Mutations in a minibinder designed against phosphoglycolate phosphatase

The target was phosphoglycolate phosphatase from Rhodobacterales. Its site was a mostly helical surface where tyrosines and small nonpolar residues lay beside arginines and glutamates. All structures and outcomes described here were computed predictions, and none was tested experimentally.

Target sequence: MKVRAVLFDCDGVLVDSESQGFALMQEELAAYGLPLSLEALETSFVGGTIEDVATRARDRGARLPEDWVEQFYAKLYQRLGEGTDLIPGIADLLDRLDAAGIVYGVGSNGRTAKMEVTLGQHPDIRARFEGRMFSGQELGCPKPDPGLYLHVARALKTDPAQCVVIEDSPTGARGAQAAGIRCLGYAPHGTHAALEAAGATLFTDMAQVPGLIGLD

Starting sequence of the 68-residue binder: MKKLLKAIYEFLKKRGVKVPSPSDSFEDLVDAVSKLSDKEFFKFIVKNAPVDEKFFDEFLREARRKRR

The starting binder met the target through its third and fourth helices. On the third, Phe42, Ile45 and Val46 gathered around target Val117, while Ala49 and Pro50 lay against target Tyr77. The fourth set Phe56 and Leu60 against target Ala113 and formed salt bridges with target Arg111, Glu116, Glu130 and Glu138.

The Asp57Lys variant was predicted to underperform the starting design. Binder Asp57 had paired with target Arg111 while sitting near the like charge of Glu138. Lysine paired with Glu138 instead and touched target Thr112. Although binder Glu53 gained contacts with target Tyr77 and Ala113, binder Ala49 lost its backbone hydrogen bond to Arg111, and binder Phe56 and Leu60 left Ala113. The charge reversal apparently disturbed more than it repaid.

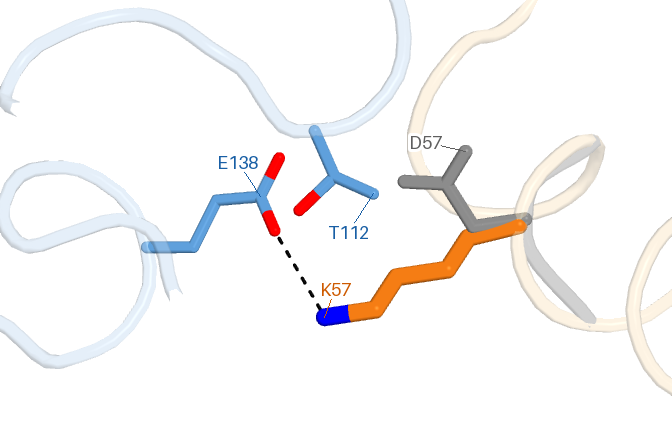
Asp57Lys, with the old binder overlaid on the new pose, the old side chain gray, the new one orange, and target Thr112 and Glu138 blue. Dashes in these pictures mark polar contacts in a single prediction; only those that persist from model to model count as bonds in the text.

For Val46Ala, binding was expected to fall sharply. Binder Val46 had rested against target Val117, and the variant could not be placed reliably on the target. Removing two methyl groups may have loosened the packing in this sequence context.

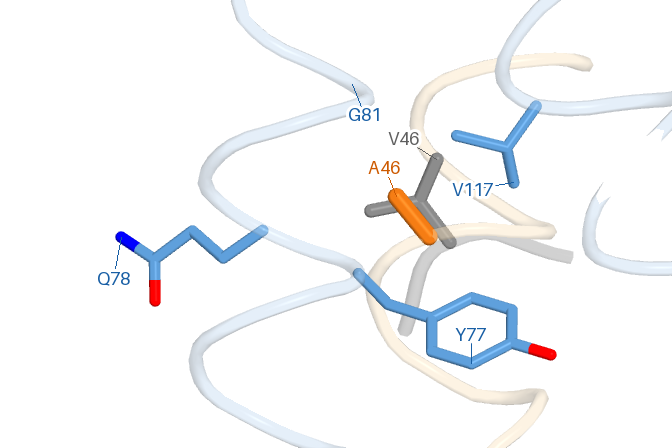
Val46Ala with target Tyr77, Gln78, Gly81 and Val117.

The Ser25Asp/Val46Ala mutations severely compromised predicted affinity relative to the starting design. Binder Ser25 lay in a loop with no persistent target contact, and again no dependable complex emerged. Adding a charge there did not rescue the alanine substitution.

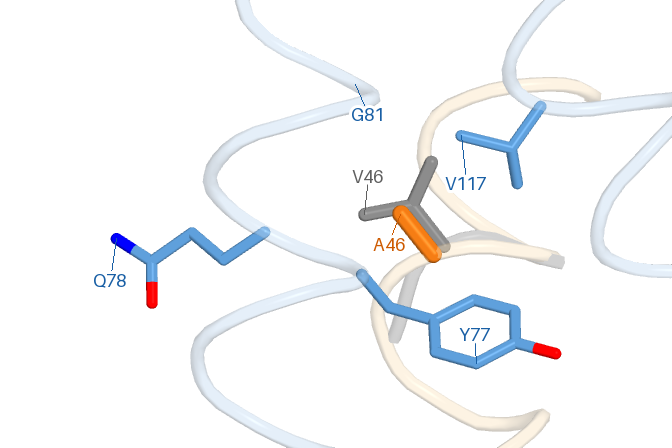
Val46Ala from the Ser25Asp/Val46Ala variant, with target Tyr77, Gln78, Gly81 and Val117.

Asp57Pro/Arg64Lys seemed to hurt modelled binding greatly. Binder Asp57 had formed a salt bridge with target Arg111, and binder Arg64 with target Glu116 and Glu130, but the variant's contacts could not be established. Lysine retains the positive charge, whereas proline removes a charge and tends to disrupt helices. Proline was therefore the likelier cause, although the mutations were not separated.

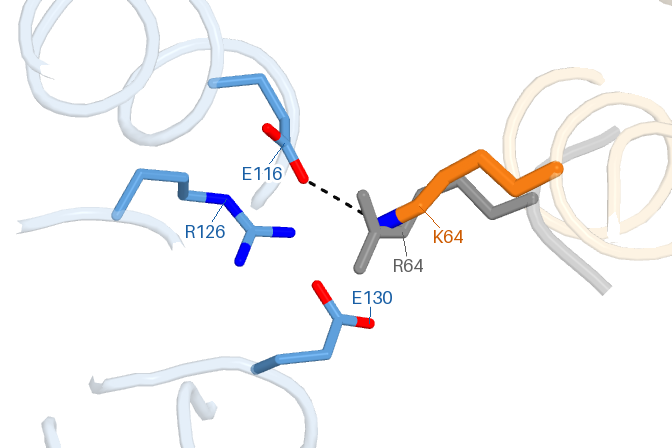
Arg64Lys from the Asp57Pro/Arg64Lys variant, with target Glu116, Arg126 and Glu130.

With Pro50Met, the binder was predicted to underperform the starting design. Methionine touched the same target residues as proline, namely Tyr73, Ala74 and Tyr77. Elsewhere, binder Leu60 reached target Thr112, while binder Glu53 lost its salt bridge with target Arg111. The longer side chain may have shifted the neighboring interface unfavorably in this design.

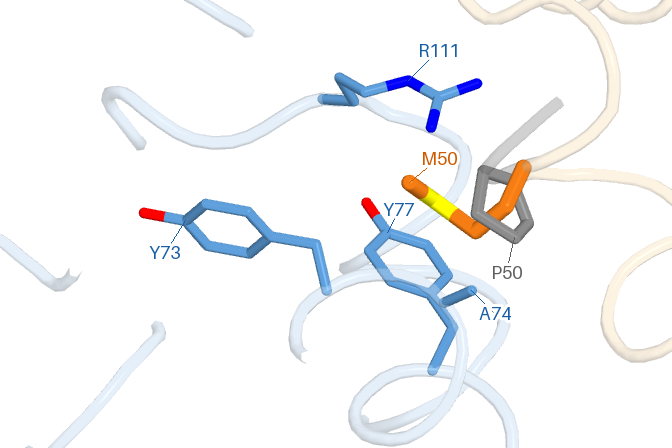
Pro50Met with target Tyr73, Ala74, Tyr77 and Arg111.

For Phe56Leu, the model expected a large fall in binding. The ring of binder Phe56 had covered target Ala113, and the variant had no well-defined position on the target. Leucine is also hydrophobic, so the size or flat shape of the ring probably mattered.

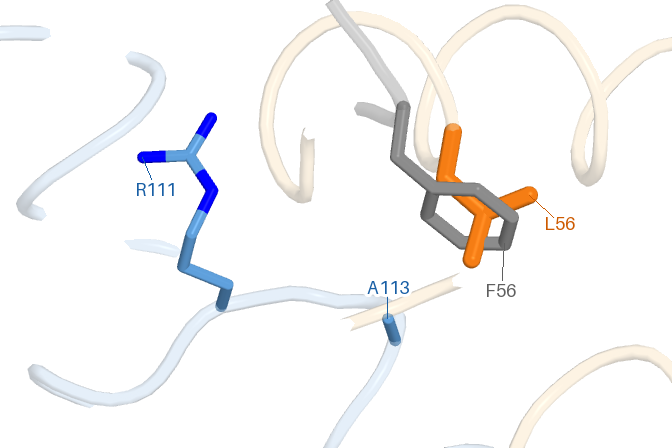
Phe56Leu with target Arg111 and Ala113.

The Ile45Arg mutation strongly reduced computed affinity. Binder Ile45 had nestled among target Ala113, Glu116 and Val117. Arginine could in principle pair with that glutamate, but no credible bound arrangement was found, suggesting that a long, charged side chain suited this largely nonpolar patch poorly.

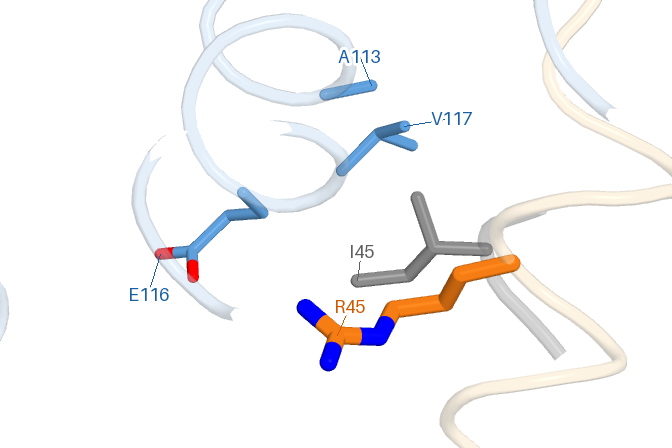
Ile45Arg with target Ala113, Glu116 and Val117.

Ala49Pro appeared to do major harm to predicted binding. Binder Ala49 had touched target Tyr77 and made a backbone hydrogen bond to target Arg111. The variant's placement was uncertain, but the rigid proline ring may have distorted the backbone or crowded this close approach.

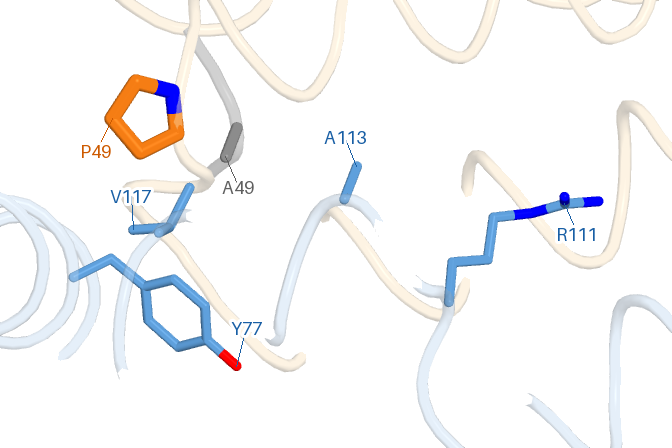
Ala49Pro with target Tyr77, Arg111, Ala113 and Val117.

The Glu53Gln variant was predicted to outperform the starting design and became the best design so far. Binder residue 53 stayed against target Arg111 but exchanged its salt bridge for a backbone hydrogen bond, while binder Arg68 lost its packing against target Glu130. Glutamine is a neutral residue of nearly the same shape as glutamate, so a negative charge was apparently unnecessary here.

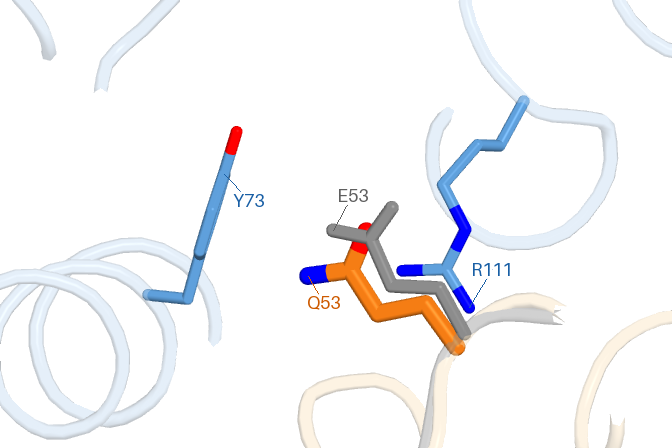
Glu53Gln with target Tyr73 and Arg111.

For Pro50Met, now added to the design carrying Gln53, binding was expected to fall steeply, and the mutation was not kept. Methionine again met target Tyr73, Ala74 and Tyr77. Binder Leu60 and Arg68 gained packing against target Thr112 and Glu130, respectively, but binder Gln53 lost its hydrogen bond to target Arg111. These modest changes did not readily explain so large a decline.

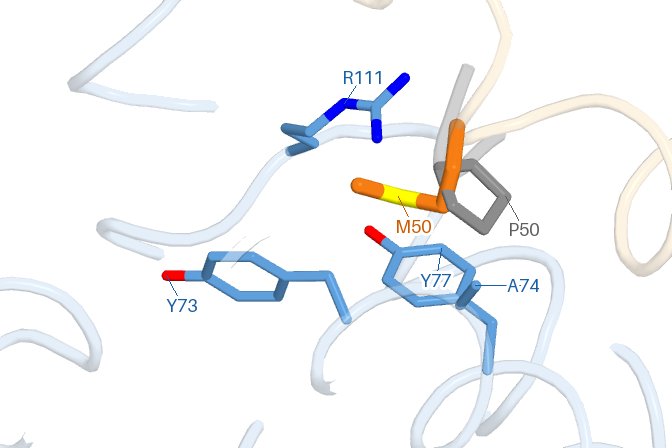
Pro50Met in the Gln53 design, with target Tyr73, Ala74, Tyr77 and Arg111.

The Phe42Val/Val46Ala mutations boosted predicted affinity and joined Gln53 in the best design so far. Binder Phe42 had contacted target Gly81, Val117 and Gln121, and valine exchanged Gly81 for Gly120. Binder Ala46 still reached Val117, and binder Leu60 and Arg68 gained packing against target Thr112 and Glu130. Because Val46Ala had been very damaging in the starting design, its effect evidently depended on its neighbors. Shrinking residues 42 and 46 together, a helical turn apart, may have let the helix settle better, but neither mutation could be credited alone.

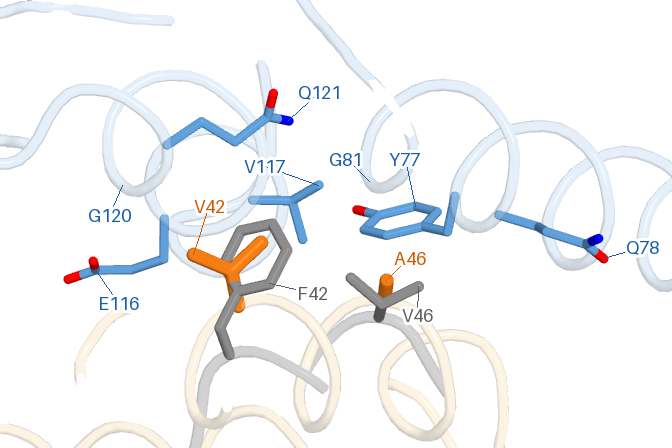
Phe42Val/Val46Ala with target Tyr77, Gln78, Gly81, Glu116, Val117, Gly120 and Gln121.

Ala49Leu seemed to hurt modelled binding severely. Binder Ala49 had sat against target Tyr77 and Arg111, and leucine left the binder without a reliable fit. Together with the proline result, this suggested little room for more than a methyl group.

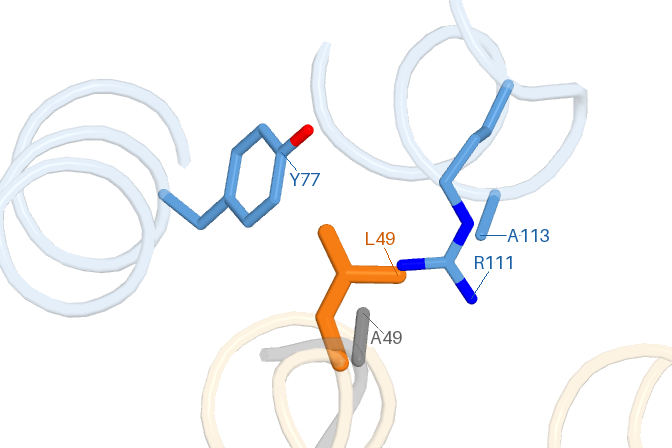
Ala49Leu with target Tyr77, Arg111 and Ala113.

With Asp31Glu, the binder was predicted to perform like the best design so far, which was retained. Binder residue 31 lay on the second helix and made no lasting target contact in either form, consistent with the indifference to a slightly longer acidic side chain.

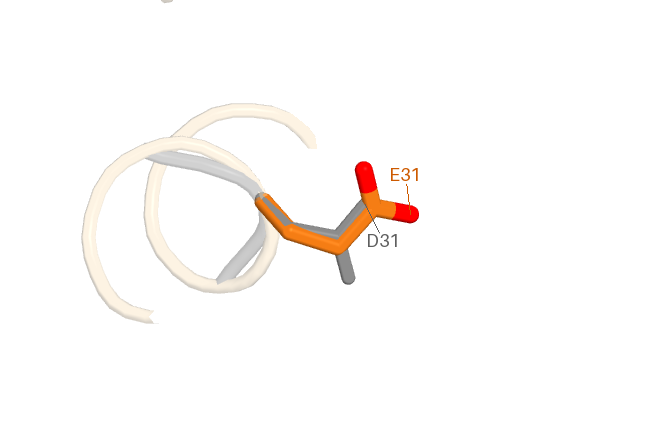
Asp31Glu, with no target residue near enough to be drawn.

For the reversion Gln53Glu, the model expected binding to hold, and glutamine stayed in place. Binder Glu53 remained against target Arg111 and recovered the salt bridge in place of the backbone hydrogen bond. The earlier advantage of glutamine was thus no longer evident alongside binder Val42 and Ala46.

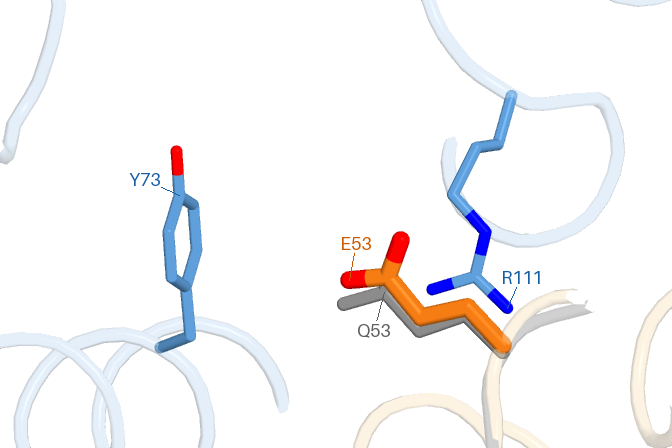
Gln53Glu with target Tyr73 and Arg111.

The Ala49Met/Asp57Pro mutations greatly compromised computed affinity. Both original binder residues had engaged target Arg111, and no trustworthy complex was obtained without them. Crowding at position 49 and helix disruption at position 57 were each plausible from earlier variants, but their contributions could not be distinguished.

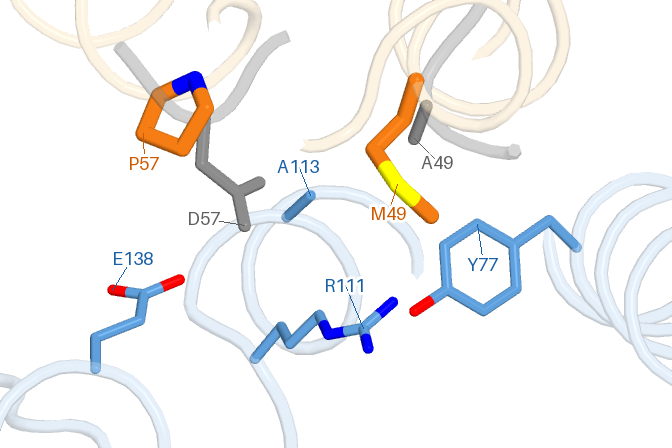
Ala49Met/Asp57Pro with target Tyr77, Arg111, Ala113 and Glu138.

Pro50Met, introduced alongside Val42, Ala46 and Gln53, seemed to help predicted binding and was carried forward. Methionine kept proline's contacts with target Tyr73, Ala74 and Tyr77, while binder Ala46 left target Val117 and binder Gln53 lost its hydrogen bond to target Arg111. These contacts did not explain the gain. However, only Phe42Val/Val46Ala distinguished this background from the one in which methionine had fared worst, so that pair may have positioned the helix to accommodate it against the tyrosines.

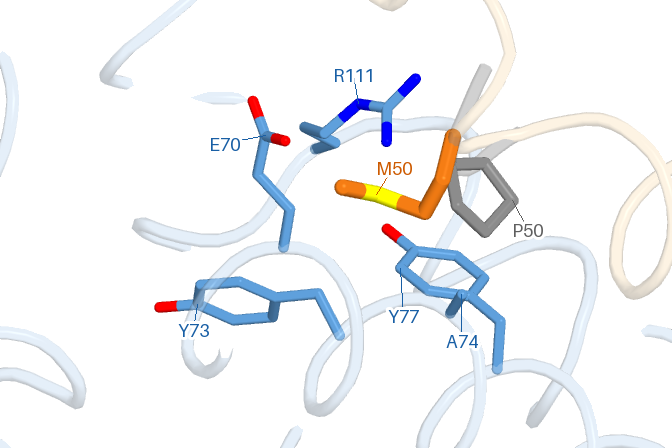
Pro50Met in the design carrying Val42, Ala46 and Gln53, with target Glu70, Tyr73, Ala74, Tyr77 and Arg111.

The Lys47Pro/Met50Gly variant was predicted to underperform the best design so far by a wide margin. Binder residue 47 only grazed target Gln78 in either form. Gly50 gave up methionine's packing for faint contact with target Glu70, Ala74 and Tyr77, and binder Arg68 lost its packing against target Glu130. Either reduced nonpolar contact or weakening of the helix by proline and glycine could have contributed.

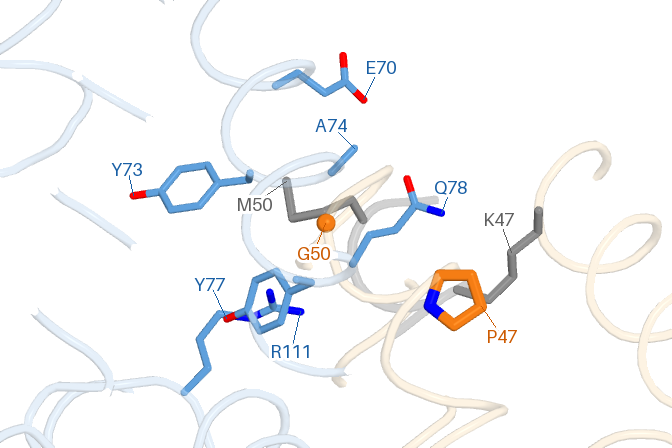
Lys47Pro/Met50Gly with target Glu70, Tyr73, Ala74, Tyr77, Gln78 and Arg111.

The best design overall carried Phe42Val/Val46Ala/Pro50Met/Glu53Gln. It was predicted to bind far better than the starting design, and its interface was modelled with confidence.

Final sequence: MKKLLKAIYEFLKKRGVKVPSPSDSFEDLVDAVSKLSDKEFVKFIAKNAMVDQKFFDEFLREARRKRR

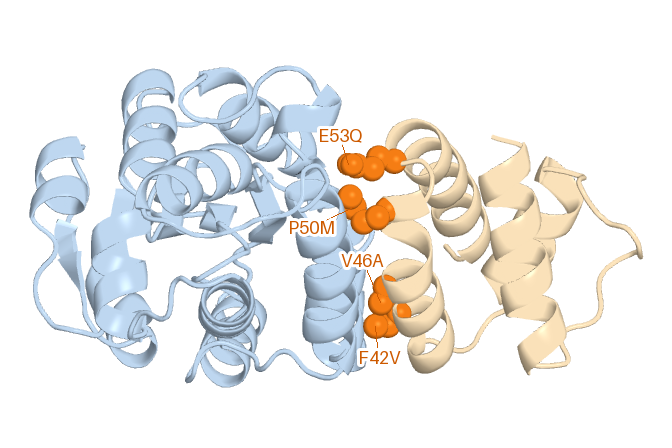
The final complex, with the target pale blue, the binder pale orange and the side chains that differ from the start shown as orange spheres.

Overall, the predictions favored a binder whose third helix presented a closely fitted nonpolar face. Valine at position 42, paired with alanine at 46, and isoleucine at 45 suited the surface around target Val117. Position 49 called for a small residue beside target Tyr77 and Arg111. Methionine at 50 suited target Tyr73, Ala74 and Tyr77, but only after positions 42 and 46 had become smaller. On the fourth helix, the favored design kept aromatic Phe56 over target Ala113 and met target Arg111 with aspartate at 57 and either glutamine or glutamate at 53. Binder Asp38, Leu60, Arg64 and Arg68 completed the interface, meeting target Pro123, Thr112 and Ala113, Glu116, and Glu130, respectively, although none was mutated alone.

The predictions disfavored arginine at 45, larger side chains at 49, leucine in place of the ring at 56 and charge reversal at 57, as well as every variant that introduced proline into an interface helix. They also argued against shrinking position 46 or enlarging position 50 in isolation, since these changes appeared in better designs only when the rest of the helical face had also changed.